The target is an enhanced serine sensitivity protein SseB C-terminal domain-containing protein from Enterococcus.

Target sequence: MSIGIPREYPEFFVDKCKKIFKKETKINKAFLLQMVRKNLQKSYLLVIDSKDEDQILPYVSISNKVQKYLGKEDILDIISLNSDFGRNVTKEYNPFYEK

Starting antibody Fv, numbered sequentially along each chain: VH: QVQLPESGPRLVKPSETLSLTCSVSGESRGGSIYSWTWIRQHPGKGLEWIGNIYFIGRTEYSPSLKTRLTISIDTSKNQFYLRLNSATAADTAVYYCARGRYEKDSDGNYSPVMDVWGQGTTVTVSS VL: DIVMTQSPLSLPVTPGEPASISCRSSQSLVDSDGSNYLDWYLQKPGQSPQLLIYLASNRYSGVPDRFSGSGSGTYFTLKISRVEAEDVGVYYCMQTVEIPYTFGQGTKVEIK

Co-folded model of the target and the binder:
């Protein structure tokens, strides 16, 4: 699976995320990537850096707020930047949101 | 160390619901795309993938089980669940839960792998 | 569904000697990234499965270098250069190209 910046960048979704995240005082940074697989819908990866690292960050709540701004068949997954995977996939990219 | 003990009734009657819990301990769940996976192993046979749930609640089900199957997660308890309705003798198996994780290869590609498995729990469906 | 066929199903071995297990898929396991989505697992007696190899040829962390995977498309091989007593168990290949994800029927490796 290749992971990188979306070729068809979802500007509307990103703009909505920026507005929502400005109200979330815990979120410091966010990256948007795309995971590419054969025979797949667009599969987006949202990587979030949060101030409060109590390990109970409710990613389901974030997904519920933002999923509706993607296409019906688009897949969204969310991970923490504070992980080996999150750090590795974002190394060469800039966040779309930074507090 | 990450541990994934499975629990639930060992005996289920035909037509009733098979319900299992996987409890996650020893690692932060907020750190990556993990799929949490149910797999079963029928007596004297190989492994069968049942389905995945991602940390955010999105599910993928084996088409052969999809109409009877629910996988769910409670992130506040670090648990995920298997519910299989209308059990039959064909559902008799050892049930495993597993952690799905993305591993990077030398070419920079990622693969979803099941890197940690529970110890397994035997469920018998019998009158 | 992609059918995964392993050979042999039973493999008696002598410690110190090489072993080879093959896995064939009914369809190509190559995805758009050019990678082969084929994993190998070992289930030792009385234990849960453990990951050995991912993406056909990549050794998972902590797996001894006597294990190697190769192959592409529809035909894959797991090799053990020098079998040790701890290597006994059932070896499974698995594809993760399309749902349902499917396993081979298993190869039981045991000491003669």
């Amino acid at each position: 699976m290749s992971i990188g910046i979306p070729r068809e960048y979802p500007e509307f979704f990103v703009d909505k995320c920026k507005k929502i995240f400005k109200k979330e005082t815990k979120i410091n940074k966010a990256f948007l990537l795309q995971m590419v697989r054969k025979n797949l819908q667009k599969s987006y990866l949202l990587v979030i850096d949060s101030k409060d690292e109590d390990q109970i960050l409710p990613y389901v709540s974030i997904s519920n707020k933002v999923q509706k701004y993607l296409g019906k068949e688009d897949i969204l997954d969310i991970i923490s930047l504070n992980s080996d995977f999150g750090r590795n996939v974002t190394k060469e990219y800039n966040p779309f949101y930074e507090k | 160390q990450v541990q994934l003990p499975e629990s639930g009734p060992r005996l289920v009657k035909p037509s009733e619901t098979l319900s299992l819990t996987c409890s996650v301990s020893g690692e932060s769940r907020g750190g990556s795309i993990y799929s949490w996976t149910w797999i079963r192993q029928h007596p004297g046979k190989g492994l069968e993938w049942i389905g995945n749930i991602y940390f955010i609640g999105r599910t993928e089900y084996s088409p052969s089980l999809k109409t009877r199957l629910t996988i769910s997660i409670d992130t506040s308890k670090n648990q995920f669940y298997l519910r299989l309705n209308s059990a039959t003798a064909a559902d008799t198996a050892v049930y495993y839960c597993a952690r799905g994780r993305y591993e990077k290869d030398s070419d920079g590609n990622y693969s979803p792998v099941m890197d940690v498995w529970g110890q397994g729990t035997t469920v018998t469906v019998s009158s | 569904d992609i059918v995964m066929t392993q050979s042999p199903l039973s493999l008696p071995v002598t410690p110190g000697e090489p072993a080879s297990i093959s896995c064939r898929s009914s369809q190509s396991l190559v995805d758009s990234d050019g990678s082969n989505y084929l994993d190998w697992y070992l289930q030792k007696p009385g234990q849960s499965p453990q990951l050995l190899i991912y993406l056909a040829s990549n050794r998972y962390s902590g797996v001894p270098d006597r294990f190697s995977g190769s192959g592409s498309g529809t035909y894959f091989t797991l090799k053990i250069s020098r079998v040790e007593a701890e290597d006994v168990g059932v070896y499974y290949c698995m594809q993760t190209v399309e749902i349902p994800y499917t396993f081979g029927q298993g190869t039981k490796v045991e000491i003669k």

All structures and binding effects described here are inferred by computation, not observed in experiments.

## Variant 1

Heavy F55W enlarges a ring that rests on target Y59, while heavy R58N replaces an arginine that touches target I75 and forms a salt bridge with D77. The pair scores below the starting design, which remains the incumbent. No reliable complex emerges. Losing the charge pair is a plausible cost, but the two substitutions cannot be separated.

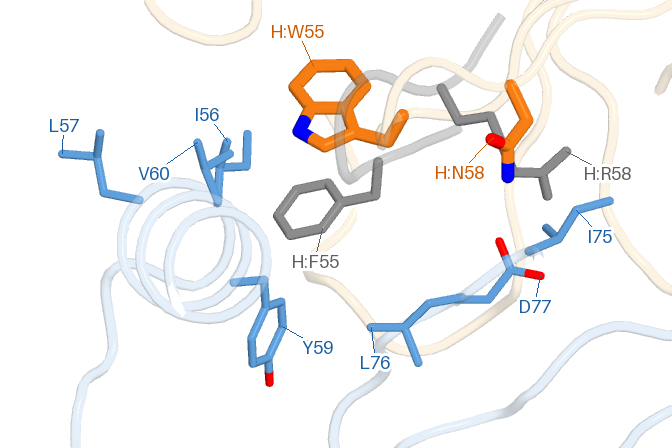
Heavy F55W and R58N near target Y59, I75 and D77, with old side chains gray, new ones orange and target residues blue. Throughout, dashed lines are the polar contacts of just the one model drawn; the description keeps to bonds found in a majority of the models.

## Variant 2

Heavy Y102L removes a ring lying against target M1 and F85. Light S32M replaces a serine that touches target K38 and hydrogen-bonds to its backbone. Together they are predicted to diminish binding. The new contacts are uncertain; either the missing ring or the missing serine hydroxyl could matter.

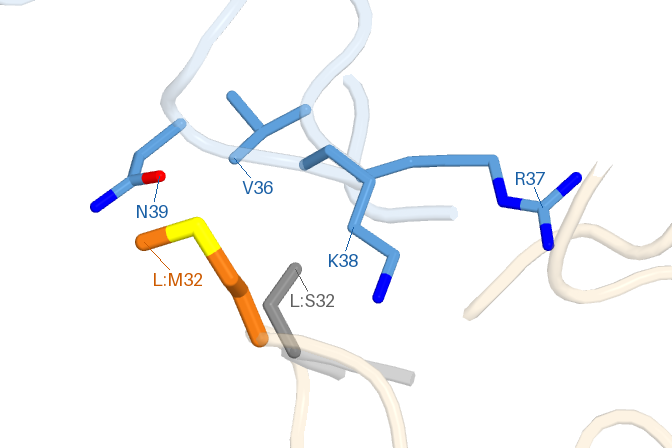
Light S32M beside target V36, R37, K38 and N39.

## Variant 3

Heavy Y102V changes the same neighbor of target M1 and F85, and light T96D alters a residue whose backbone hydrogen-bonds to target R37. The calculation disfavors this variant and cannot place it reliably. Valine may be too short to cover the surface that tyrosine reaches.

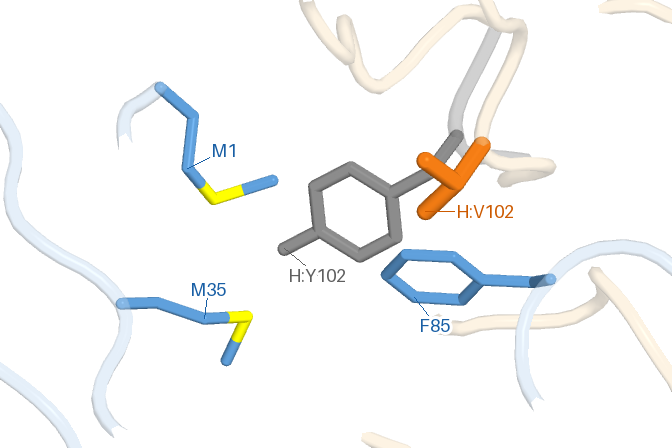
Heavy Y102V with target M1, M35 and F85.

## Variant 4

Heavy S32G, I33T and Y110N come together. The serine grazes target I79, S80, S83 and F85; the isoleucine meets target L45, I79 and F85; the tyrosine contacts target I3, F85 and V89 and shares a backbone hydrogen bond with M1. The variant is predicted to bind worse. Its geometry is unresolved, though stripping nonpolar surface from around target F85 is a likely liability.

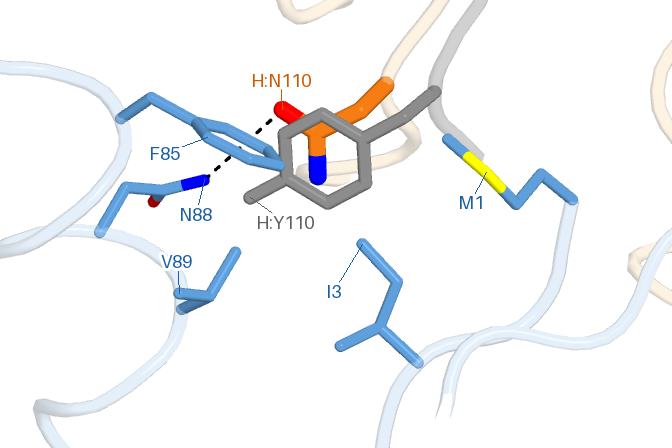
Heavy Y110N among target M1, I3, F85 and V89.

## Variant 5

Heavy Y102T alone replaces the ring against target M1 and F85. It scores below the incumbent. Although no dependable structure results, the loss belongs to this position, suggesting that a small polar side chain serves these two nonpolar target residues less well than an aromatic one.

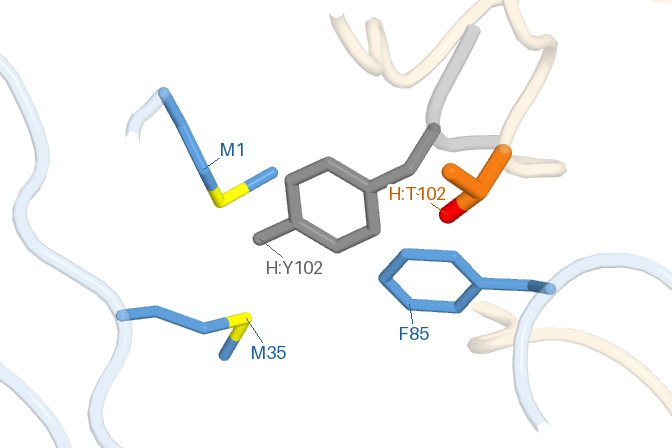
Heavy Y102T with target M1, M35 and F85.

## Variant 6

Heavy I56L reshapes a contact with target I78, and light D33E lengthens an aspartate that hydrogen-bonds to the backbone of target M1. The combination is disfavored by the calculation. Both substitutions preserve chemical character, so shape or reach may matter, but the model is too uncertain to show how.

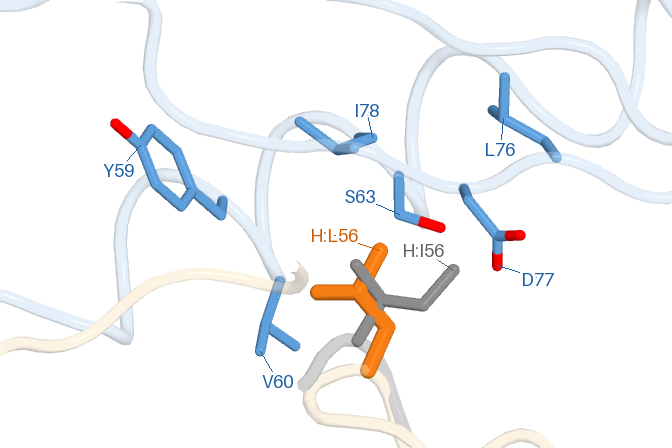
Heavy I56L near target Y59, S63 and I78.

## Variant 7

Heavy S28Y enlarges a residue with no persistent target contact, while heavy Y102V again shortens the partner of target M1 and F85. Predicted binding is worse, with no trustworthy placement. Every variant that removes the ring at heavy 102 has fallen behind, consistent with an aromatic preference.

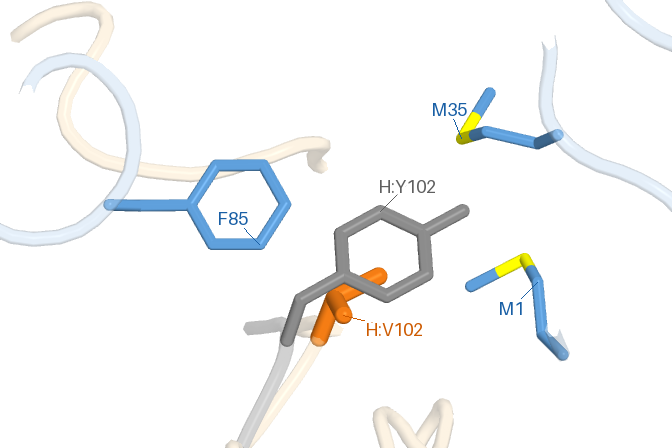
Heavy Y102V beside target M1, M35 and F85.

## Variant 8

Heavy Y110S removes the ring contacting target I3, F85 and V89. Light D31S replaces the salt-bridge partner of target R37, which also holds K38, and light D33R reverses a charge at the backbone of target M1. The set is predicted to diminish binding. Its contacts cannot be assigned, but a more positive loop probably suits target R37 and K38 poorly, and the lost ring may add to the cost.

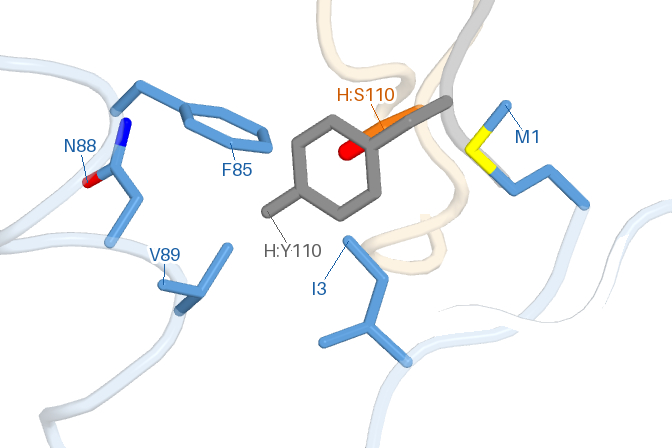
Heavy Y110S among target M1, I3, F85 and V89.

## Variant 9

Heavy Y110F takes the hydroxyl off the ring against target I3, F85 and V89. Light S32T adds a methyl to the serine bonded to the backbone of target K38. The variant scores above the starting design and becomes the incumbent.

Heavy F110 keeps the tyrosine's contacts, so that hydroxyl appears dispensable. Light T32 still touches target K38 but loses the hydrogen bond. Elsewhere, heavy S32 settles against target Y59 and I79 and bonds to the backbone of S80. This closer fit may explain the gain, which neither substitution can claim alone.

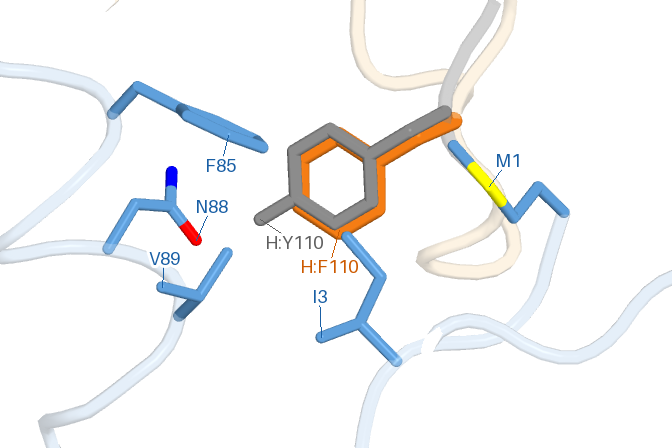
Heavy Y110F with target M1, I3, F85 and V89.

## Variant 10

Light D31L replaces the aspartate that lies against target R37 and K38, pairing with the arginine's charge and bonding to the lysine's backbone. The variant is predicted to bind far worse. No credible complex is obtained. Leucine is similar in size but can make neither polar interaction, which points to the carboxylate as the important feature.

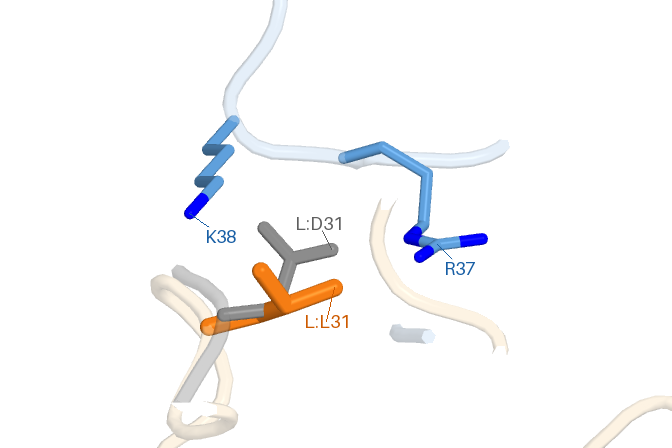
Light D31L, overlaid on the earlier design's pose, beside target R37 and K38.

## Variant 11

Heavy R58K exchanges the basic residue that touches target I75 and pairs with D77. The calculation strongly disfavors it and leaves the pose unsettled. Positive charge alone seems insufficient: arginine's longer reach and flat guanidinium group, able to donate several hydrogen bonds, may be what this site needs.

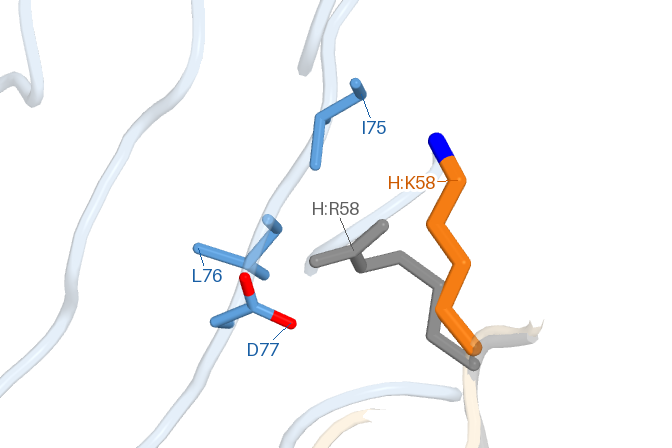
Heavy R58K, overlaid on the earlier design's pose, near target I75, L76 and D77.

## Variant 12

Heavy I56K puts a charge where isoleucine meets target Y59 and I78. It scores far below the incumbent. The new contacts are unknown, but holding a long, charged side chain against this largely nonpolar patch is probably costly.

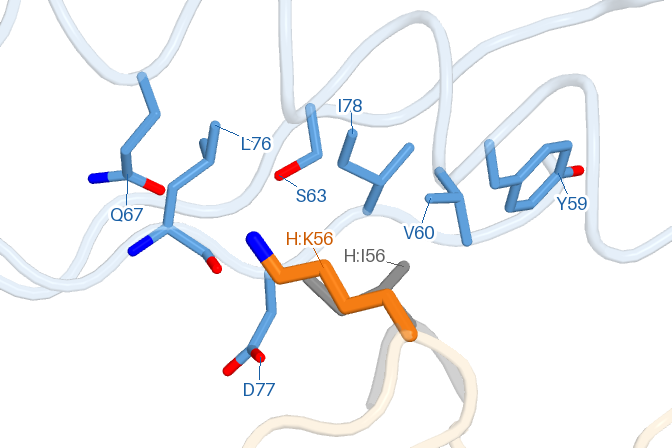
Heavy I56K, overlaid on the earlier design's pose, near target Y59, S63 and I78.

## Variant 13

Heavy F55L swaps the ring touching target I56 and Y59 for a smaller, branched side chain. It is predicted to boost binding greatly and is carried forward.

The pose shifts. Heavy L55 rests against target P58 and Y59 and makes a main-chain hydrogen bond with Y59. Heavy V24 and R29 reach target I56, and the arginine also meets target D54, while heavy S32 gives up the contacts gained in variant 9. Leucine may let the backbones approach more closely while keeping a nonpolar contact.

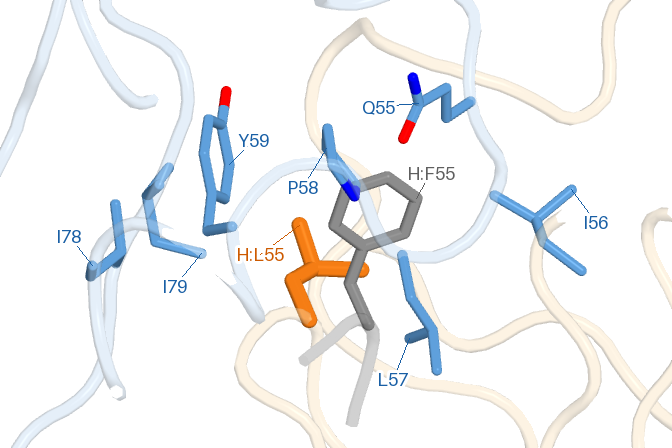
Heavy F55L with target I56, L57, P58 and Y59.

## Variant 14

Heavy S32D changes a serine now bonded to the backbone of target F85, heavy I56S shrinks a residue touching target S63 and I78, and light N58T alters one with no lasting target contact. The trio is favored by the calculation, giving a new incumbent.

Heavy D32 hydrogen-bonds to the backbones of target D84 and F85, which may outweigh its closeness to the negative charge of D84. Heavy S56 still touches target I78, so lysine's earlier penalty may reflect charge or length more than the loss of isoleucine. Light T58 makes no steady contact, while light Y37 and E98 gain packing with target M1 and N39, respectively. Individual contributions remain unresolved.

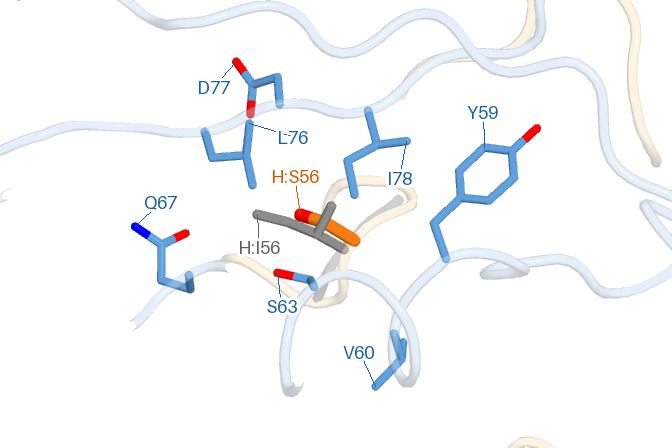
Heavy I56S near target Y59, S63 and I78.

## Variant 15

Heavy F110L replaces a ring that now lies against target D84, F85 and N88. This variant is predicted to bind worse. Of those partners leucine keeps only F85, and the light chain trades several packing contacts for hydrogen bonds. A broad ring seems better able to span this patch.

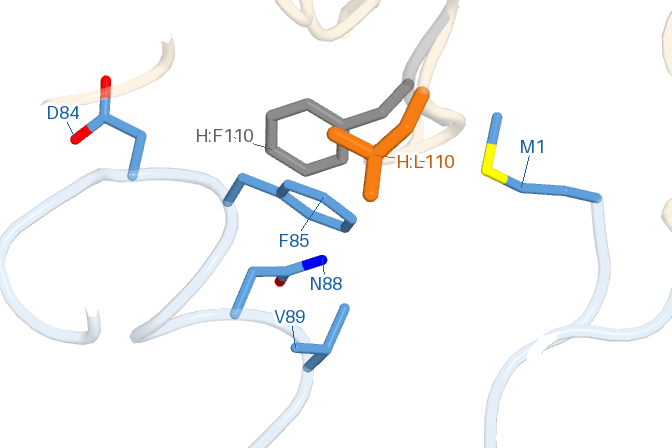
Heavy F110L beside target D84, F85 and N88.

## Variant 16

Heavy F110W offers a larger ring to the same target residues, D84, F85 and N88. It scores about level with the incumbent and is not adopted. Tryptophan retains these contacts and adds a hydrogen bond to target N88, with mixed changes elsewhere. The new bond may do little more than replace one with water.

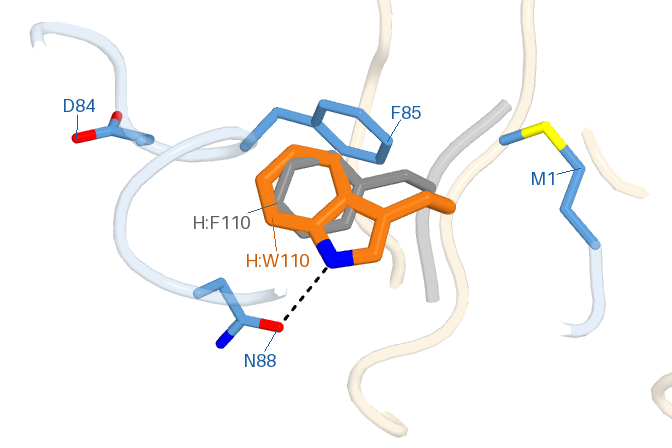
Heavy F110W beside target D84, F85 and N88.

## Variant 17

Heavy S28T adds a methyl to a serine that only brushes target I56. Predicted binding is essentially unchanged, and the incumbent stays. Threonine makes fuller contact with target I56, while heavy R29 gains a salt bridge to target D54 and loses touch with Q55. These changes may be minor or may cancel.

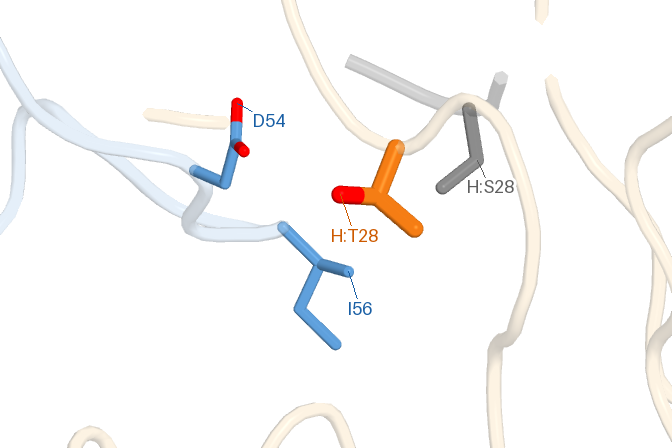
Heavy S28T near target D54 and I56.

## Variant 18

Heavy W36F replaces an indole that contacts target I56 and L57 and hydrogen-bonds to the backbone of the former. Heavy Y102F removes the hydroxyl from the ring against target M1 and F85. The pair is predicted to diminish binding.

Heavy F36 keeps target I56 but loses L57 and the hydrogen bond, whereas heavy F102 retains its partners and adds target I79. Other heavy-chain contacts rearrange. The missing indole is the likelier cause, although no variant isolates it.

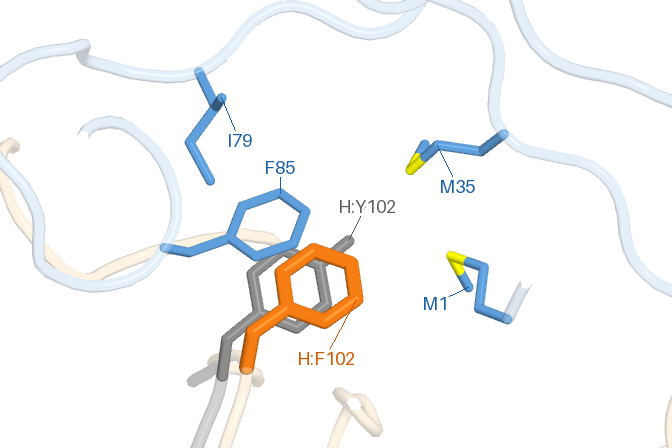
Heavy Y102F with target M1, I79 and F85.

## Overall best design

Variant 14 is the best design and is predicted to bind far better than the start. It carries heavy S32D, F55L, I56S and Y110F, with light S32T and N58T.

Final sequence: VH: QVQLPESGPRLVKPSETLSLTCSVSGESRGGDIYSWTWIRQHPGKGLEWIGNIYLSGRTEYSPSLKTRLTISIDTSKNQFYLRLNSATAADTAVYYCARGRYEKDSDGNFSPVMDVWGQGTTVTVSS VL: DIVMTQSPLSLPVTPGEPASISCRSSQSLVDTDGSNYLDWYLQKPGQSPQLLIYLASTRYSGVPDRFSGSGSGTYFTLKISRVEAEDVGVYYCMQTVEIPYTFGQGTKVEIK

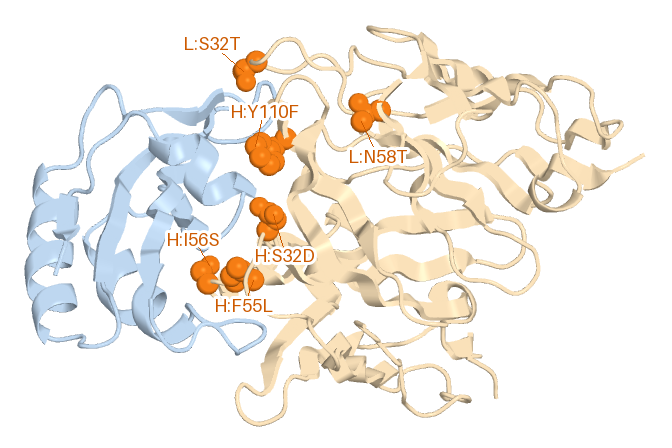
The whole final complex, with the target pale blue, the binder pale orange and side chains that differ from the start as orange spheres.

## What the target wants

Around target M1 and F85, the predictions favor aromatic side chains at heavy 102 and 110. At heavy 110, phenylalanine and tryptophan perform alike, and leucine falls short. Along target I56 to Y59, they favor leucine over phenylalanine at heavy 55, the clearest gain from a single substitution, and probably tryptophan at heavy 36. Heavy framework residues V24, I73 and N78 extend that contact surface.

The predictions also favor keeping both salt bridges: arginine at heavy 58 for target D77, and aspartate at light 31 for target R37. Short polar residues at heavy 32 and light 32 and 33 supply hydrogen bonds to the target backbone, though they are tested only in combinations.

The changes to avoid, by these calculations, are lysine at heavy 56 or 58, a nonpolar replacement for light D31, and loss of the ring at heavy 102 or 110.